# Mutating a nanobody against a lactococcin 972 family bacteriocin

Target, a lactococcin 972 family bacteriocin from the Terrabacteria group: MNYAIKKYLLAGLTMCLMLFTLIPNVHAMSVVKSFKYDYNTVLGYNTNYHDYYYANIPDYAVYMKQSKAKIGGGWNYTRYQVIKYYGSNGSILW

Starting nanobody (VHH): QVQLQESGGGLVQAGGSLRLSCAASEHTFSDGAMGWFRQAPGKEREFVAAIRWSTGYTYYADSVKGRFTISRDNAKRTQYLQMSSLKPEDTAVYYCAADDTPELSPRRNQYAYWGQGTQVTVSS

Modelled complex:
């Protein structure tokens, strides 16, 4: 039996558990970073929201701004991608 | 740019009811998420309820489930929070929130647009 290996494994597990308890749950802190949708140019409404991507941000971060870009379309719709930006103290960090 | 305006706050006795409204500007999304948060003095802003605009699907904080009902009226671009069985603990500034993402979230930091808030005071 290697006592030093067991000691380091126990210390590593303890540190991971402490880090886990200090780090917010991913689902609790996860926010939408980007998504896509279609604007129906005939009927005049948004539909078909898809391709969601998420960012993990600290609880103190806030929405700052977003960008919207046309990325495709068809005869009856325009496809957009939205990217959301988050930050703190006036600075975009996420 | 979406602009949100809350109304309907005021003073109400415990056990009473109150309906809050949140009107969105003509530039609102045809789908998205709308919701309510509240902040009592000395406390952090907390989630109350959210609704998906297109489907009417709802999500409630446990503390208000069964007492509060969120709804929307597409024609008026307005969402409502019907509050019943009010308690002194419900006393807070209530904020309307919205986001272009139709995915409901209890996290305040996901919501892009906010109203200025309306005071609700529940007296014993």
């Amino acid at each position: 039996m290697n006592y030093a290996i067991k000691k380091y494994l126990l210390a590593g597990l303890t540190m991971c558990l402490m880090l886990f308890t200090l780090i917010p749950n991913v689902h609790a802190m996860s926010v939408v970073k980007s998504f896509k949708y279609d604007y129906n140019t005939v009927l005049g409404y948004n539909t078909n929201y898809h391709d969601y991507y998420y960012a993990n941000i600290p609880d103190y971060a806030v929405y700052m701004k977003q960008s919207k870009a046309k990325i495709g379309g068809g005869w009856n719709y325009t496809r957009y991608q939205v990217i959301k930006y988050y930050g703190s103290n006036g600075s975009i960090l996420w | 740019q979406v602009q949100l305006q809350e109304s309907g706050g005021g003073l109400v006795q415990a056990g009473g009811s109150l309906r809050l409204s949140c009107a969105a500007s003509e530039h609102t999304f045809s789908d998205g998420a709308m919701g309510w948060f509240r902040q009592a003095p000395g406390k952090e802003r907390e989630f109350v309820a959210a609704i998906r605009w297109s489907t009417g699907y709802t999500y409630y904080a446990d503390s208000v489930k069964g007492r509060f009902t969120i709804s929307r009226d597409n024609a008026k671009r307005t969402q409502y929070l019907q509050m019943s069985s009010l308690k002194p603990e419900d006393t807070a500034v209530y904020y309307c929130a919205a986001d272009d993402t139709p995915e409901l979230s209890p996290r305040r930091n996901q919501y892009a647009y906010w109203g200025q808030g309306t005071q609700v005071t529940v007296s014993s």

The site lay mostly on the target's strands, with hydrophobic residues such as M29, V31, V32, F35 and I57 alongside polar N46, Y54, Y63, Q66 and K84. Target loops added Y49, Y52 and the stretch from D59 to A61. The starting nanobody met this surface chiefly through CDR3, with some contact from CDR1.

All structures and binding effects described here were computed, and none was measured. Residues are numbered sequentially along each chain, without an antibody numbering scheme. Each design was made from, and compared with, the best one so far, called the parent sequence.

## D31A

Binder D31, in CDR1, rested against target Y49. With alanine there, the design was inferior by the score, and the parent sequence was kept. The variant could not be placed reliably on the target. Alanine may have been too small to maintain the contact with the tyrosine.

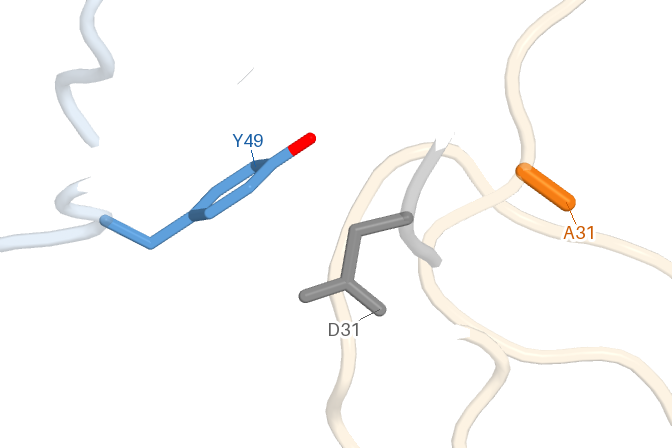
D31A laid onto the parent pose near target Y49, with the old side chain gray, the new one orange and the target residue blue. Dashes in these pictures mark polar contacts in a single prediction; the discussion ignores those that don't recur across predictions.

## D99S

Serine replaced binder D99, a CDR3 residue that formed a salt bridge with target K84. The mutation was predicted to destabilize the complex greatly and was dropped. No dependable pose emerged. A short, neutral hydroxyl side chain cannot balance a lysine's charge, so loss of the ion pair was the likely cause.

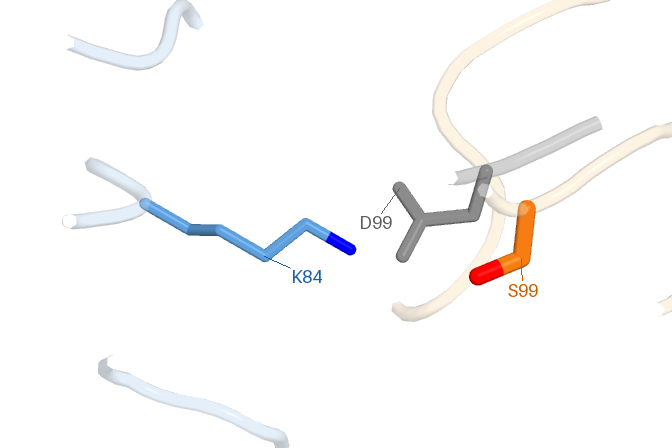
The binder's D99S mutation beside target K84.

## N109Y

Binder N109, in CDR3, lay against target I57. Changing it to tyrosine gave a design far inferior by the score, which was set aside. Its position on the target was uncertain, but the aromatic ring may have needed more room than this spot offered.

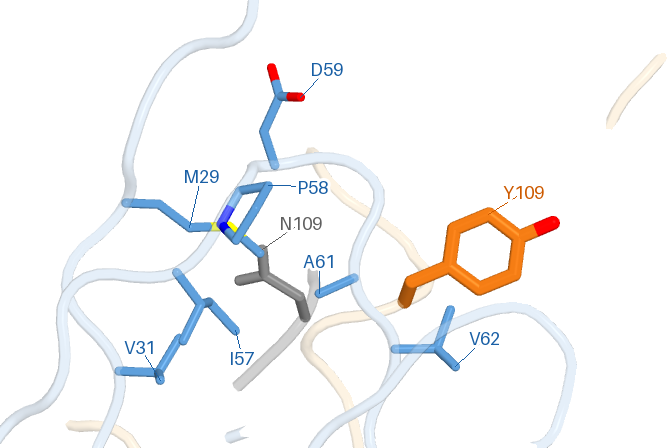
N109Y with target M29, V31, I57, P58, D59, A61 and V62.

## D31L

Leucine took the place of binder D31, the aspartate touching target Y49. This was predicted to destabilize the complex, and the parent sequence stood. No trustworthy contacts could be assigned. Since both alanine and the larger leucine fell short, the aspartate's polarity or charge probably mattered more than size alone.

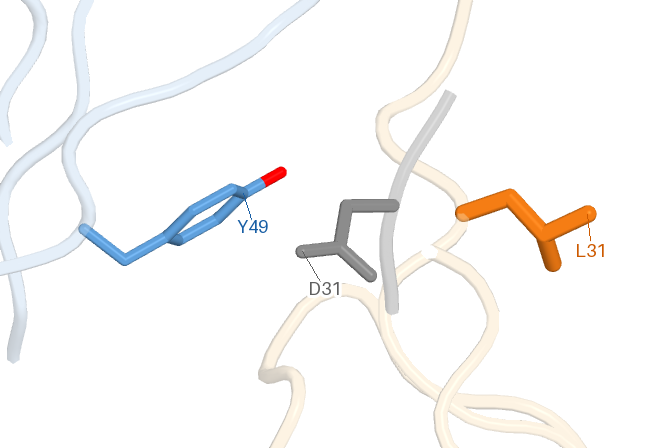
D31L superimposed on the parent pose, next to target Y49.

## R107E

Binder R107, in CDR3, touched target M29 and S30 and hydrogen bonded to the backbone of that serine. Reversing its charge with glutamate left the design about level by the score, so the parent sequence was retained. E107 kept only the contact with target M29, suggesting that neither the positive charge nor the hydrogen bond contributed much on balance.

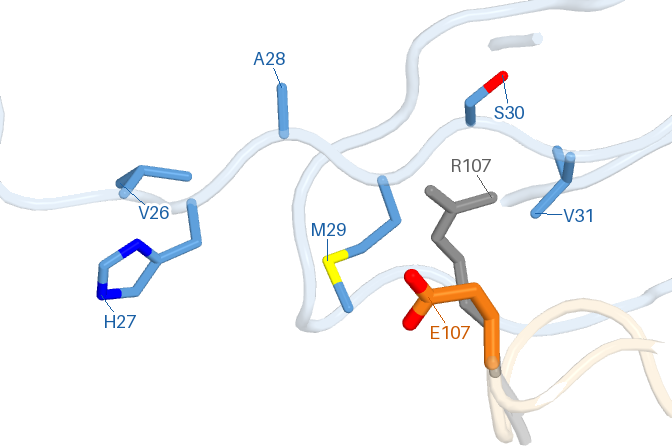
R107E alongside the target segment from V26 to V31, including M29 and S30.

## N109T

Binder N109, in contact with target I57, became threonine. A large destabilization of the complex was predicted, and the mutation was discarded. The design had no well-defined pose. Threonine is small and polar, so bulk alone could not explain both results here; the shape and hydrogen-bonding pattern of the asparagine amide seemed to matter.

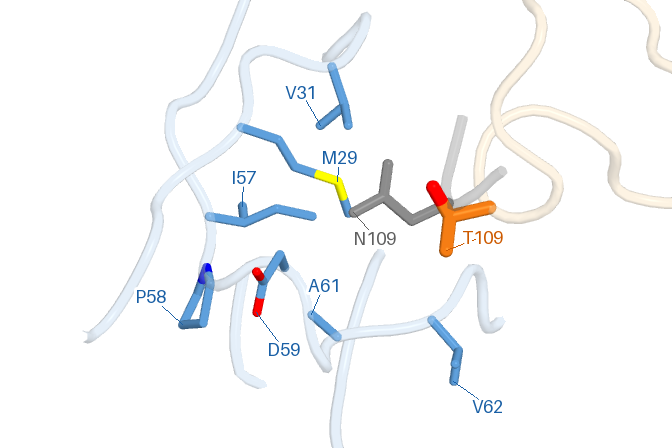
N109T among target M29, V31, I57, P58, D59, A61 and V62.

## R107F

Phenylalanine replaced binder R107, which lay against target M29 and S30 and bonded to the latter's backbone. The design was superior by the score and became the parent sequence. F107 touched only target M29, as glutamate had. The difference probably lay in the kind of contact: an aromatic ring suits methionine's nonpolar, sulfur-containing side chain and has no charge to pull out of water.

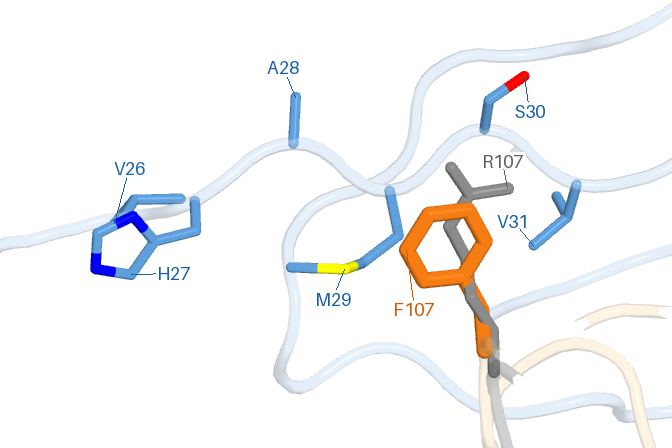
R107F with target V26, H27, A28, M29, S30 and V31.

## T101P

In the R107F parent sequence, binder T101 of CDR3 touched target V32 and F35 and hydrogen bonded to target K84. Proline there was predicted to stabilize the complex greatly, making R107F+T101P the parent sequence.

P101 kept both hydrophobic contacts and gave up the hydrogen bond. Nearby, binder E103 gained packing against target V32 and Y52 while losing it against Y54. Proline restricts the backbone, so it may have held CDR3 in a fitting shape while presenting a nonpolar ring to a nonpolar patch.

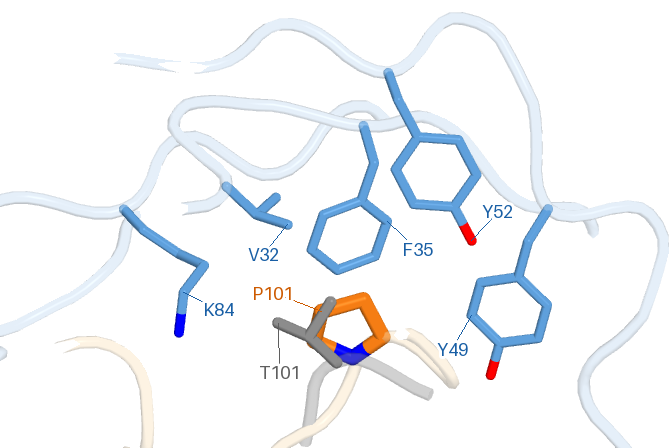
T101P with target V32, F35, Y49, Y52 and K84.

## D100G

Binder D100, in CDR3, made a hydrogen bond to target Q66. The glycine design was far inferior by the score and went no further. It could not be positioned with confidence. Removing the side chain presumably cost the hydrogen bond, and glycine's flexibility may also have loosened the loop.

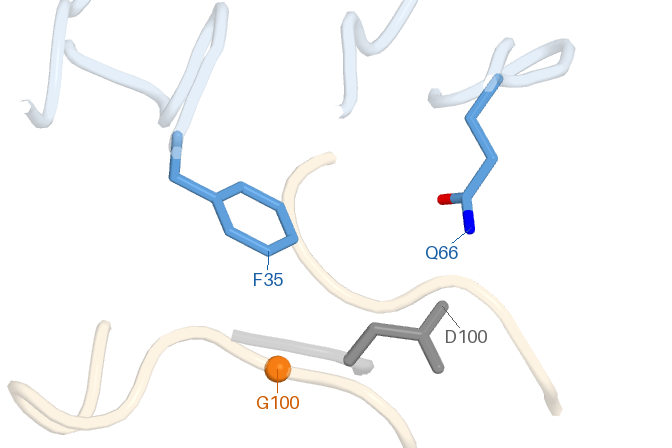
D100G laid onto the parent pose, with target F35 and Q66.

## F29L

Binder F29, in CDR1, had no consistent contact with the target and was changed to leucine. The predicted stability of the complex was essentially unchanged, and the parent sequence stayed. L29 made no lasting contact either, so exchanging one hydrophobic residue for another here probably had little bearing on the interface.

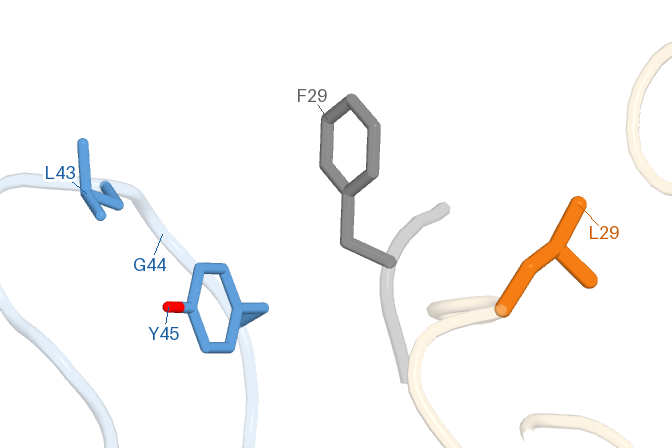
The binder's F29L mutation with target L43, G44 and Y45.

## D99E

Glutamate lengthened binder D99, the salt-bridge partner of target K84, by one methylene group. By the score, this design was far inferior, and it was rejected. No reliable pose was found even though the charge was preserved. Together with D99S, this suggested that the position needed a carboxylate at the particular reach of aspartate.

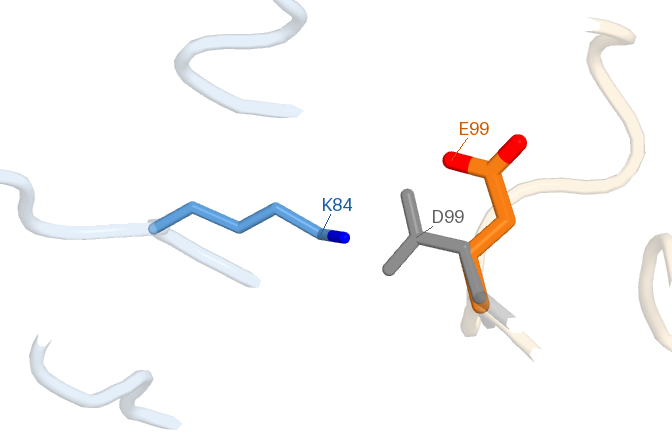
D99E shown with target K84.

## D100W

Tryptophan replaced binder D100, which hydrogen bonded to target Q66. The mutation was predicted to destabilize the complex and was not carried forward.

W100 lay against target F35, Y37, Y49, Q66 and V82, hydrogen bonded to Y49 and made a backbone hydrogen bond to K84. Binder D31 gained hydrogen bonds to target N46 and Y49, and binder P101 reached that tyrosine too. These added contacts did not explain the result. As with glycine, losing the aspartate's bond to target Q66 may have been costly, with the new packing compensating only in part.

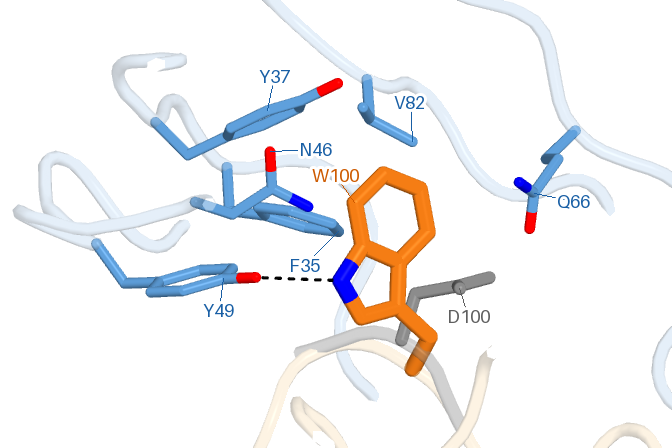
D100W with target F35, Y37, N46, Y49, Q66 and V82.

## P101S

Binder P101, resting on target V32 and F35, became serine. The design was inferior by the score, so proline stayed. S101 touched the same two residues, and binder N109 picked up contact with target I57. Serine, like threonine, could therefore reach this patch, and proline's advantage more likely came from its rigidity or nonpolar character.

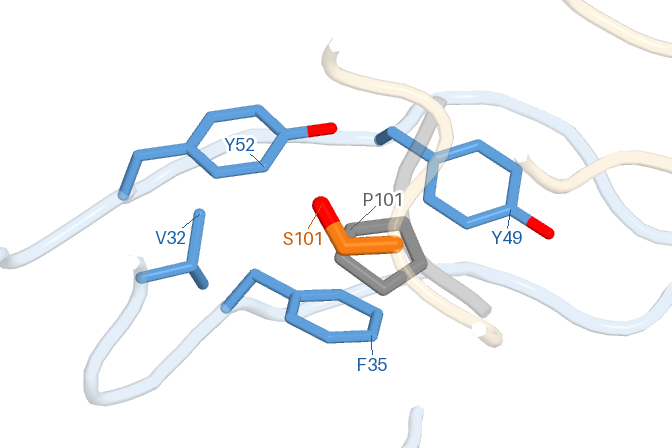
P101S near target V32, F35, Y49 and Y52.

## P101M

Methionine was substituted for binder P101 at its contact with target V32 and F35. This was predicted to destabilize the complex severely, and the parent sequence was kept. No convincing arrangement on the target emerged. Hydrophobicity alone was apparently insufficient: methionine lacks proline's backbone constraint and may have been too long for the space.

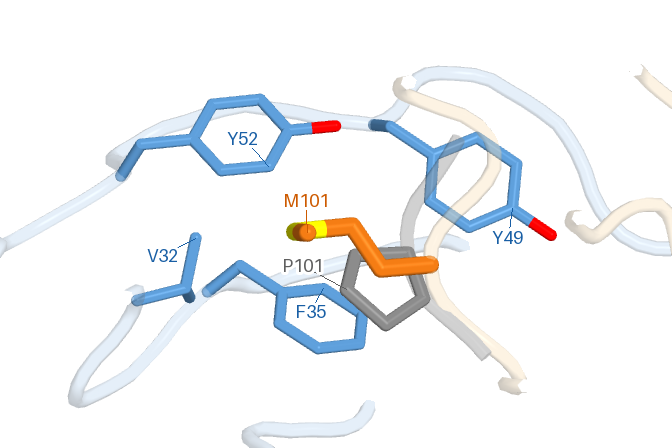
P101M with target V32, F35, Y49 and Y52.

## A112P

Binder A112, in CDR3, sat against target Y63. Proline at this position was far inferior by the score and was not adopted.

P112 still touched target Y63, but binder N109 lost the backbone-to-backbone hydrogen bond it had made with that residue in the parent sequence. Binder E103 also shifted its packing from target Y52 to Y54. Proline probably imposed a loop shape that disturbed the pairing with the target strand.

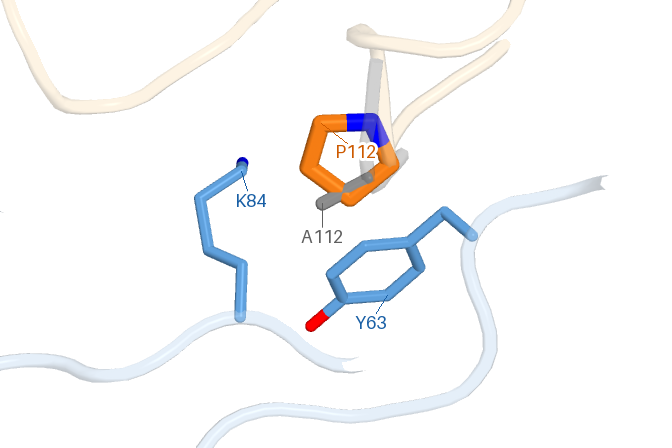
A112P beside target Y63 and K84.

## Q110Y

Binder Q110, in CDR3, lay against target V31 and V32, hydrogen bonded to the V32 backbone and used its own backbone to bond with target K84. Tyrosine there was predicted to destabilize the complex greatly and was dropped. The resulting pose was too uncertain to interpret. A rigid, bulky ring was unlikely to reproduce the glutamine's combination of packing and backbone recognition.

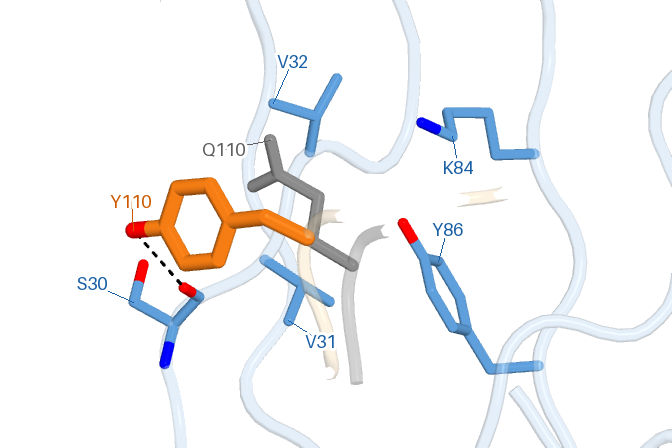
Q110Y with target S30, V31, V32, K84 and Y86.

## P102F

Phenylalanine replaced binder P102, a CDR3 residue in contact with target Y49. The design proved far inferior by the score, leaving the parent sequence unchanged. It had no dependable placement on the target. Lost backbone rigidity, crowding by the larger ring, or both could have been responsible.

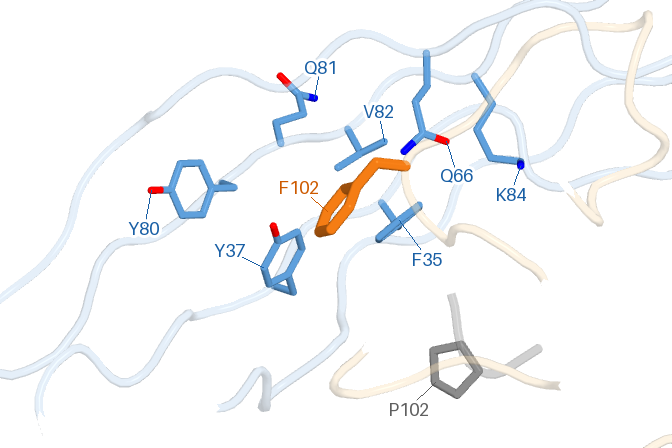
P102F laid onto the parent pose, with target F35, Y37, Q66, Y80, Q81, V82 and K84.

## The resulting nanobody

The best design overall was R107F+T101P: QVQLQESGGGLVQAGGSLRLSCAASEHTFSDGAMGWFRQAPGKEREFVAAIRWSTGYTYYADSVKGRFTISRDNAKRTQYLQMSSLKPEDTAVYYCAADDPPELSPFRNQYAYWGQGTQVTVSS

It was far superior to the starting nanobody by the score, and its interface was predicted with confidence.

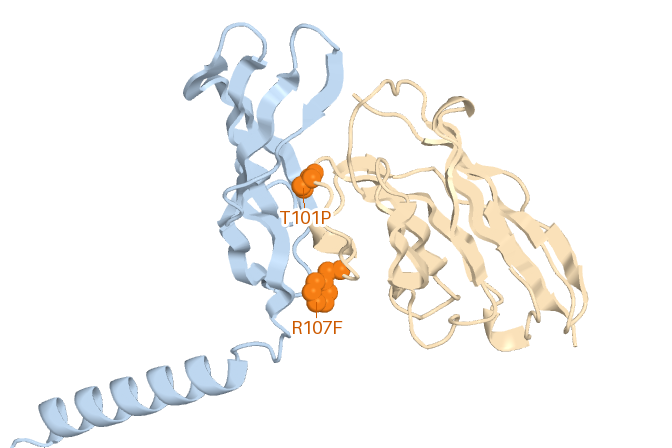
The whole final complex, with the target pale blue, the binder pale orange and the side chains introduced by R107F+T101P as orange spheres.

## What this target wants from a binder

The predictions favored an interface carried by CDR3, with nonpolar side chains at two spots. Binder position 101 did best with compact, rigid proline against target V32 and F35. Position 107 did better with phenylalanine against target M29 than with a residue of either charge.

Around these, the predictions favored precisely placed polar groups. Binder D99 paired with target K84, binder D100 bonded to target Q66, and binder Q110 engaged target V31, V32 and K84. In the final model, binder N109 hydrogen bonded to the target backbone at D59, A61 and Y63, which may explain why neither replacement suited it. Binder D31 and P102 were best left against target Y49, as was binder A112 against target Y63. Binder E103 and R108 hydrogen bonded to target Y54 and the D59 backbone, respectively, but neither was mutated, so their preferences remained untested.

The predictions argued against removing or lengthening the acid at binder position 99, placing aromatic bulk at 100, 102, 109 or 110, and making 31 nonpolar. Glycine at 100, methionine at 101 and proline at 112 were also strongly disfavored. Neither extra contacts nor extra rigidity guaranteed a more stable modelled complex, and the favored design added nonpolar character while keeping the polar anchors at 99, 100, 109 and 110.